Antibody side chains at the helix and strand face of a BolA protein

A tyrosine stands out from a helix of the BolA protein of Candidatus Kinetoplastibacterium, one turn along from a histidine and an arginine. This helix, the loop leading into it and a neighbouring strand form the site addressed here by an antibody Fv, whose chains are VH and VL.

The target sequence: MINTTKIISITEIIKDRLSILKPSILYIEDFSDDHKNHNQAANSGHYKITISSHEFNGLSKVNQHRLVYKYLNDLIPSPIHAIILNIKNDK

The starting Fv: VH: QVQLQQSGPRLVRPSQTLSLTCAISGDSVSNIFIVWSWIRQSPSRGLEWLGRTYYDAEWDNEYAVSVKSRITVNPDTSRNQFTLQLNSVTPEDTALYYCARDGLAIKAADSSYWGQGTLVTVSS VL: QSALTQPASVSGSPGQSITISCTGTSSEFGRGDDVTWYQQHPDKAPKVLLYYVDKRPSGVSSRFSGSKSGNTASLTISGLQAEDQADYHCSSESSSNNIVFGGGTKLTVL

Numbering is sequential along each chain and follows no antibody convention. Every structure and outcome comes from a computed prediction of the interface, and none has been confirmed by experiment. Each design is compared with the baseline, the best design up to that point, beginning with the starting Fv.

The first change is D to N at position 56 of VH, in CDR-H2. The aspartate hydrogen bonds to target H65 and to the backbone of target L85, against which it also rests. The design is superior by the score and becomes the baseline. The asparagine lies against target H65 and I84 and bonds to the backbone of I83 and L85, while VH L104 loses touch with H65. A neutral amide can both donate and accept hydrogen bonds, so it probably suits an exposed strand backbone better than a carboxylate does.

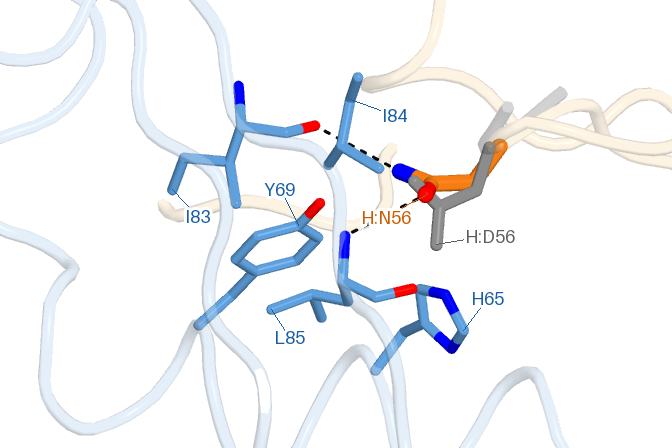
D to N at VH position 56, with the old side chain gray, the new one orange, and target H65, Y69, I83, I84 and L85 blue. The close-ups each come from a single predicted structure, whose polar contacts are dashed; some don't hold up in repeat predictions, and the text doesn't count them.

In CDR-H1, the change F to N at position 33 of VH removes a ring that touches target Y69, I76, H81 and A82. It is predicted to be harmless, though no gain, and the baseline stands. The asparagine only grazes that patch. VH I32 loses target I83, while VH L104 regains target H65. The ring seems to contribute less than its contacts suggest.

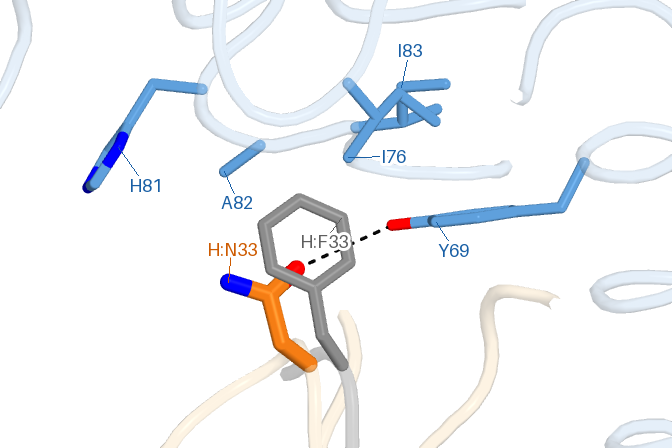
F to N at VH position 33, beside target Y69, I76, H81 and A82.

The change L to P at position 104 of VH replaces a CDR-H3 leucine that leans on target Y69. This design is far inferior by the score, and the leucine stays. No reliable pose emerges, so there are no new contacts to read. Proline shortens the side chain's reach and restricts the backbone, and either effect could unseat the loop.

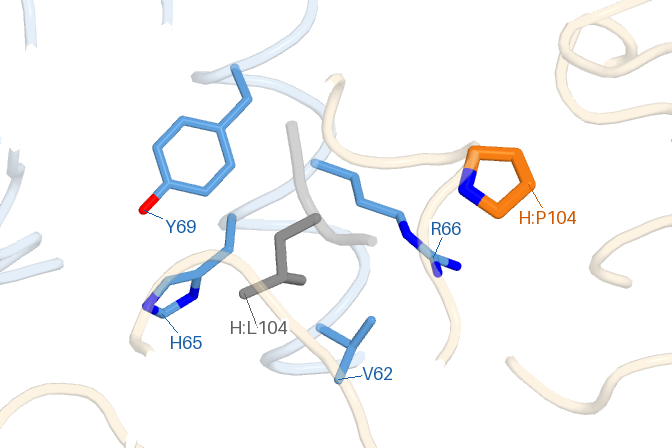
L to P at VH position 104, laid onto the baseline pose with target V62, H65, R66 and Y69.

Another design makes the change L to D at position 104 of VH, again at the contact with target Y69. It is expected to hurt and is set aside. The complex cannot be modelled with confidence here either. Aspartate is branched like leucine, but its charge is plausibly costly to shield from water where a nonpolar group sat.

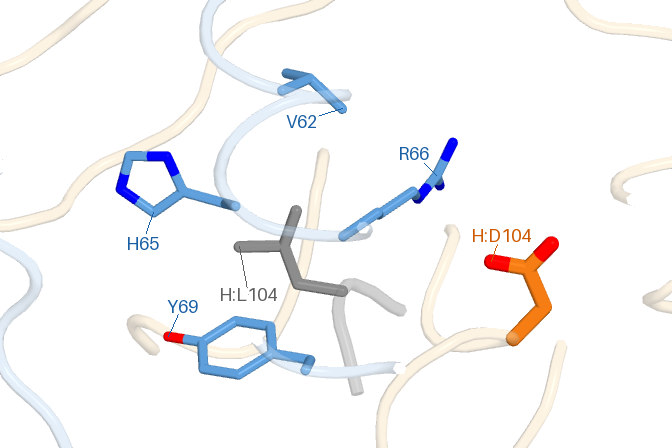
L to D at VH position 104, placed on the baseline pose near target V62, H65, R66 and Y69.

The change I to R at position 32 of VH alters a residue resting on target A82 and I83. The score is essentially unmoved, and isoleucine is kept. The arginine lies against target I84 instead, and VH N56 loses its bond to the target I83 backbone. Arginine's long aliphatic stem may simply exchange one nonpolar contact for another.

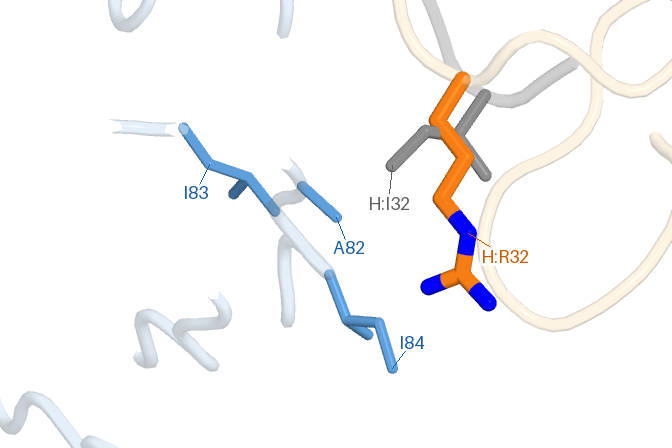
I to R at VH position 32, alongside target A82, I83 and I84.

With A to E at position 57 of VH, an acid replaces an alanine that just brushes target I84. The change is expected neither to help nor to hurt, and is not retained. The glutamate meets I84 and forms a salt bridge with target K48, while the bond from VH N56 to target I83 disappears. Exposed salt bridges often yield little, because water already satisfies both charges, and that may apply here.

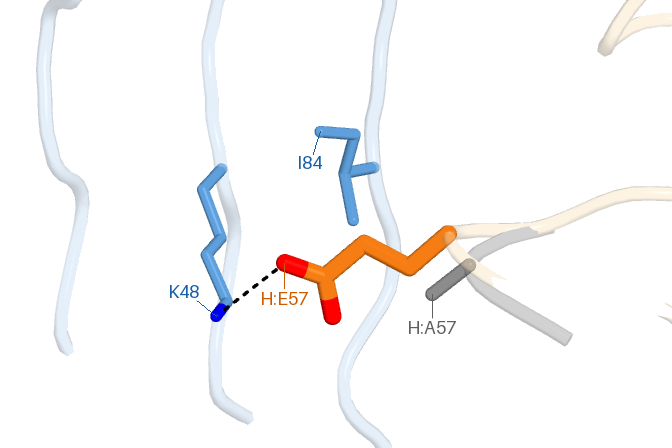
A to E at VH position 57, with target K48 and I84.

The change L to Y at position 104 of VH puts an aromatic ring in place of the leucine next to target Y69. It is predicted to be harmful, so the baseline holds. The tyrosine makes only glancing contact with target R66. VH N56 loses its bond to target I83, and VH E62 loses contacts with target S60 and V62. Taken with proline and aspartate, this suggests a position suited to a medium-sized aliphatic side chain.

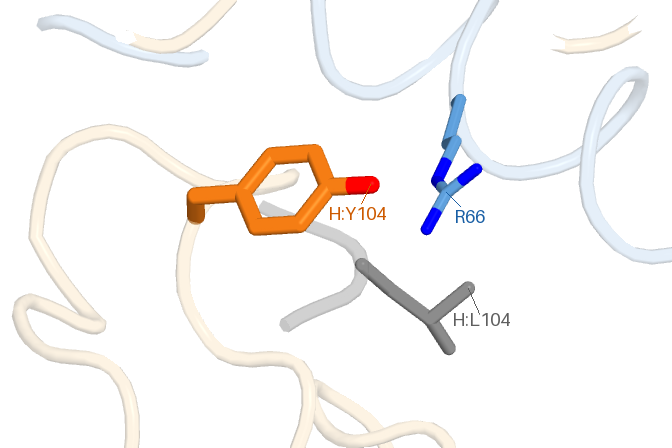
L to Y at VH position 104 near target R66, with the earlier binder laid onto the new pose.

In CDR-L1, the change R to Y at position 31 of VL removes an arginine that scarcely reaches target L59. The design is far inferior by the score and is dropped. It has no dependable pose, and so slight an original contact does not explain the loss. The arginine's charge may matter, since target E55 is nearby.

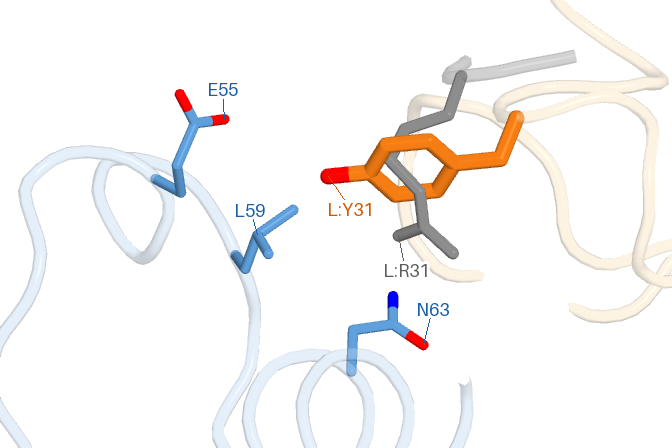
R to Y at VL position 31, with target E55, L59 and N63.

The change F to Y at position 33 of VH adds a hydroxyl to the ring lying against target Y69, I76, H81 and A82. The design scores level with the baseline, which remains in place. The tyrosine keeps Y69 and I76 and bonds to the target I83 backbone. VH L104 gains target H65, but VH A105 loses target I76. With asparagine also tolerated, this position appears permissive.

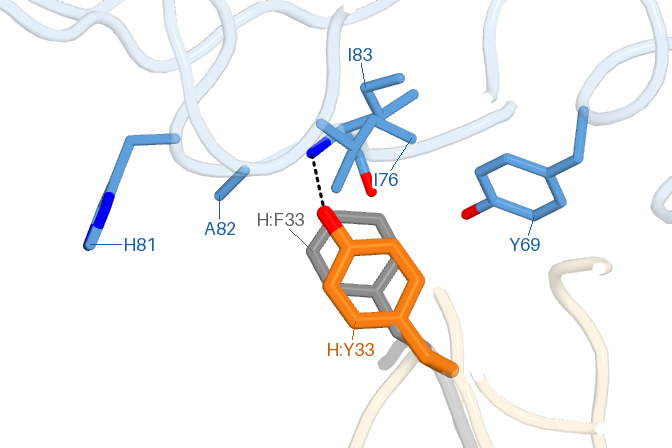
F to Y at VH position 33, among target Y69, I76, H81, A82 and I83.

Next comes Y to E at position 54 of VH, where the tyrosine covers K61, V62 and H65 on the target helix. The change is predicted to be harmless, without benefit, and is not carried forward. The glutamate still touches V62 and H65 and hydrogen bonds to the latter. VL N97 gains a bond to target N63, whereas VH E62 loses its hold on target S60, K61 and V62. The gains and losses may cancel.

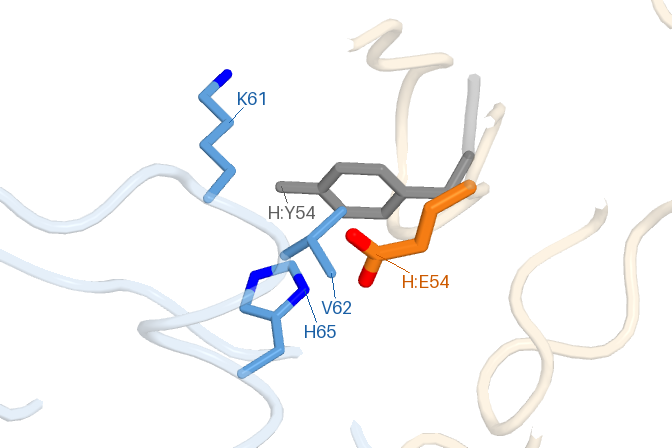
Y to E at VH position 54, facing target K61, V62 and H65.

The change E to K at position 58 of VH reverses the charge of a residue that forms a salt bridge with target K61. The score hardly shifts, and glutamate stays. Two positive charges now sit close together, apparently at little cost. Flexible lysines can turn toward water, and K61 has another acidic partner in VH D60, which may explain the tolerance.

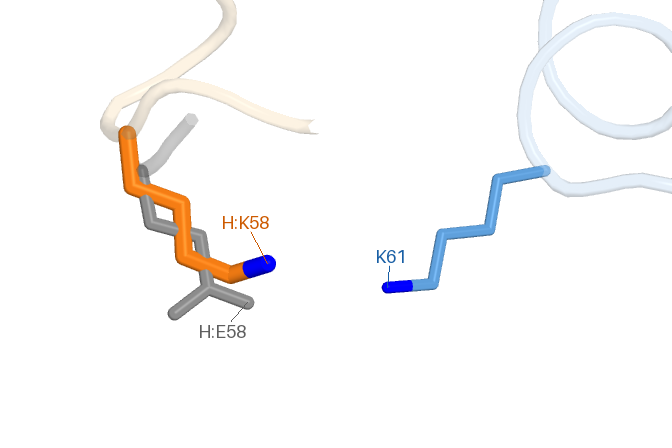
E to K at VH position 58, next to target K61.

The change A to I at position 57 of VH enlarges the alanine at the fringe of target I84. It is predicted to be neutral, leaving the baseline as it is. The isoleucine contacts target I84 and N86, and VH N56 again gives up its bond to target I83. Since neither an acid nor a larger nonpolar group helps, this position is probably peripheral.

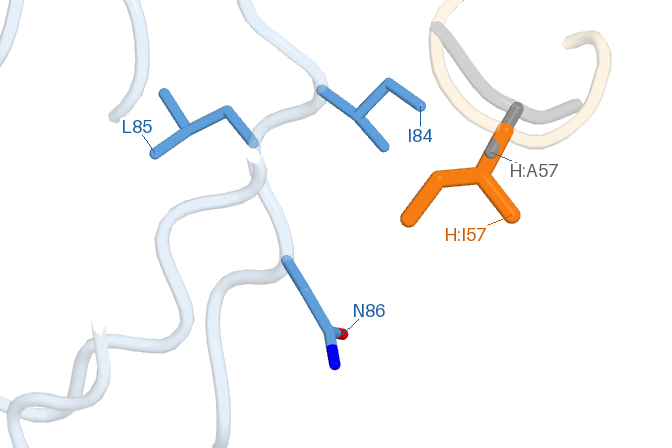
A to I at VH position 57, beside target I84, L85 and N86.

With N to Y at position 56 of VH, a ring replaces the amide that touches target H65 and I84 and bonds to the backbone of I83 and L85. The design is inferior by the score, and asparagine is retained. The tyrosine contacts H65 and L85 and keeps only the L85 bond. VH F33, Y54 and E62 each lose a contact, although VH L104 gains target H65 and VL D34 pairs with target R66. The bulky ring likely shifts the Fv away from the fit that a compact amide allows.

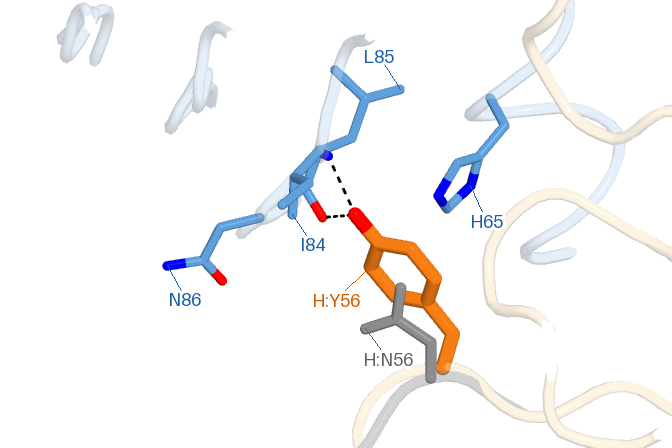
N to Y at VH position 56 near target H65, I84, L85 and N86, with the earlier binder laid onto the new pose.

The change Y to F at position 54 of VH takes the hydroxyl off the ring spanning target K61, V62 and H65. It is predicted to be helpful, and this design becomes the baseline. Phenylalanine touches the same residues, so the contacts do not account for the gain. One possibility is that the hydroxyl is partly buried without a good partner, whereas the tolerated glutamate finds one in H65.

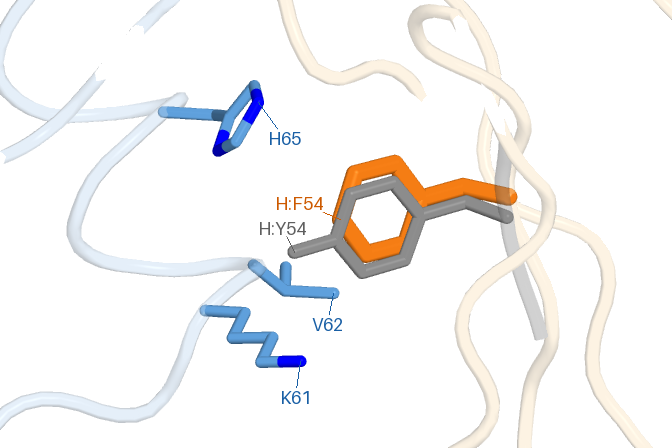
Y to F at VH position 54, against target K61, V62 and H65.

In CDR-L3, the change N to K at position 97 of VL replaces an asparagine that touches target S60 and bonds to the backbone of G58 and S60. It is expected to help and joins the baseline. The lysine lacks those bonds but stretches along target G58, L59 and S60. VL D34 now bonds to target N63, while VL E93 settles against N63 and bonds to the S60 backbone. The benefit may come from a closer seating of VL as a whole.

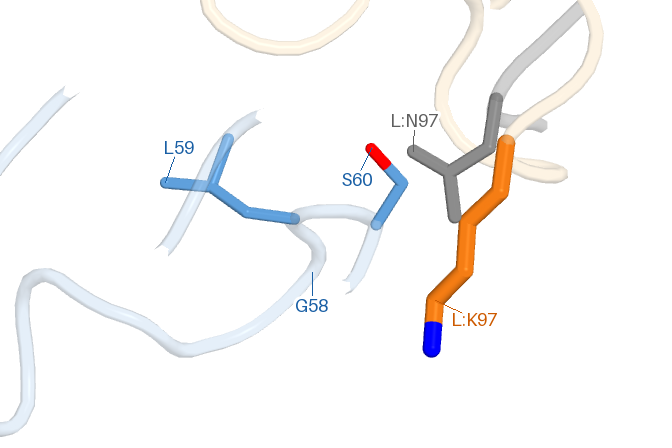
N to K at VL position 97, along target G58, L59 and S60.

The change G to S at position 103 of VH adds a side chain to a residue whose backbone bonds to target R66. The design is about equal by the score, and glycine is kept. The backbone bond survives, VH D102 loses its salt bridge to R66, and VL E93 gains contact with target S60. A main-chain bond can seemingly accommodate a small side chain here.

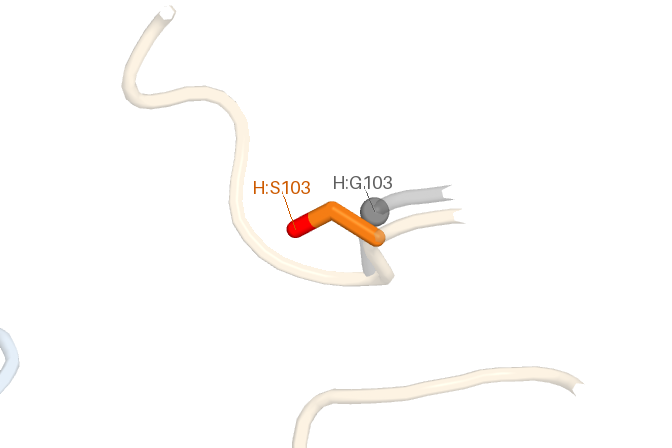
G to S at VH position 103, with no target residue near enough to be drawn.

The best design overall combines D to N at position 56 and Y to F at position 54 of VH with N to K at position 97 of VL. It is far superior to the start by the score, and its interface is predicted with confidence.

Its sequence: VH: QVQLQQSGPRLVRPSQTLSLTCAISGDSVSNIFIVWSWIRQSPSRGLEWLGRTFYNAEWDNEYAVSVKSRITVNPDTSRNQFTLQLNSVTPEDTALYYCARDGLAIKAADSSYWGQGTLVTVSS VL: QSALTQPASVSGSPGQSITISCTGTSSEFGRGDDVTWYQQHPDKAPKVLLYYVDKRPSGVSSRFSGSKSGNTASLTISGLQAEDQADYHCSSESSSKNIVFGGGTKLTVL

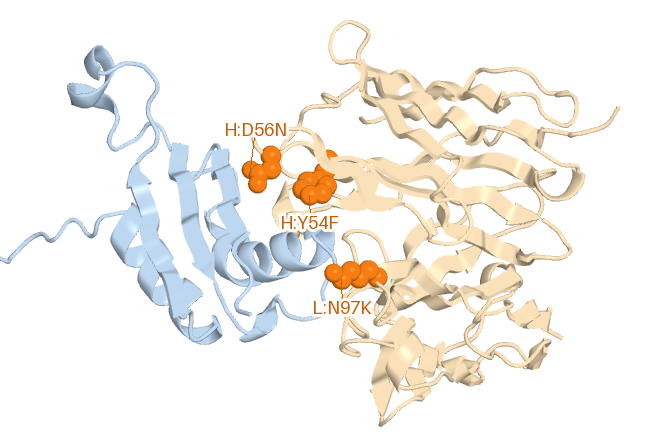
The whole final complex, with the target pale blue, the Fv pale orange and the side chains that differ from the start as orange spheres.

On this target, the predictions favor nonpolar cover for the helix: phenylalanine at VH 54 over target K61, V62 and H65, and leucine at VH 104 against target V62, H65 and Y69. Beside the strand they favor a compact, neutral amide at VH 56 that bonds to the target L85 backbone. Around the loop they favor long basic side chains, with VL K97 lying along target G58 to S60 and VL R31 forming, in the final model, a salt bridge with target E55. VL D34 and E93 add hydrogen bonds to target N63, though neither is varied here.

The predictions disfavor proline, aspartate or tyrosine at VH 104, an acid or a bulky ring at VH 56, and tyrosine in place of VL R31. VH positions 32, 33, 57, 58 and 103 accept the changes tried without improving, so an added contact or salt bridge there is not, by itself, a reason to expect tighter binding.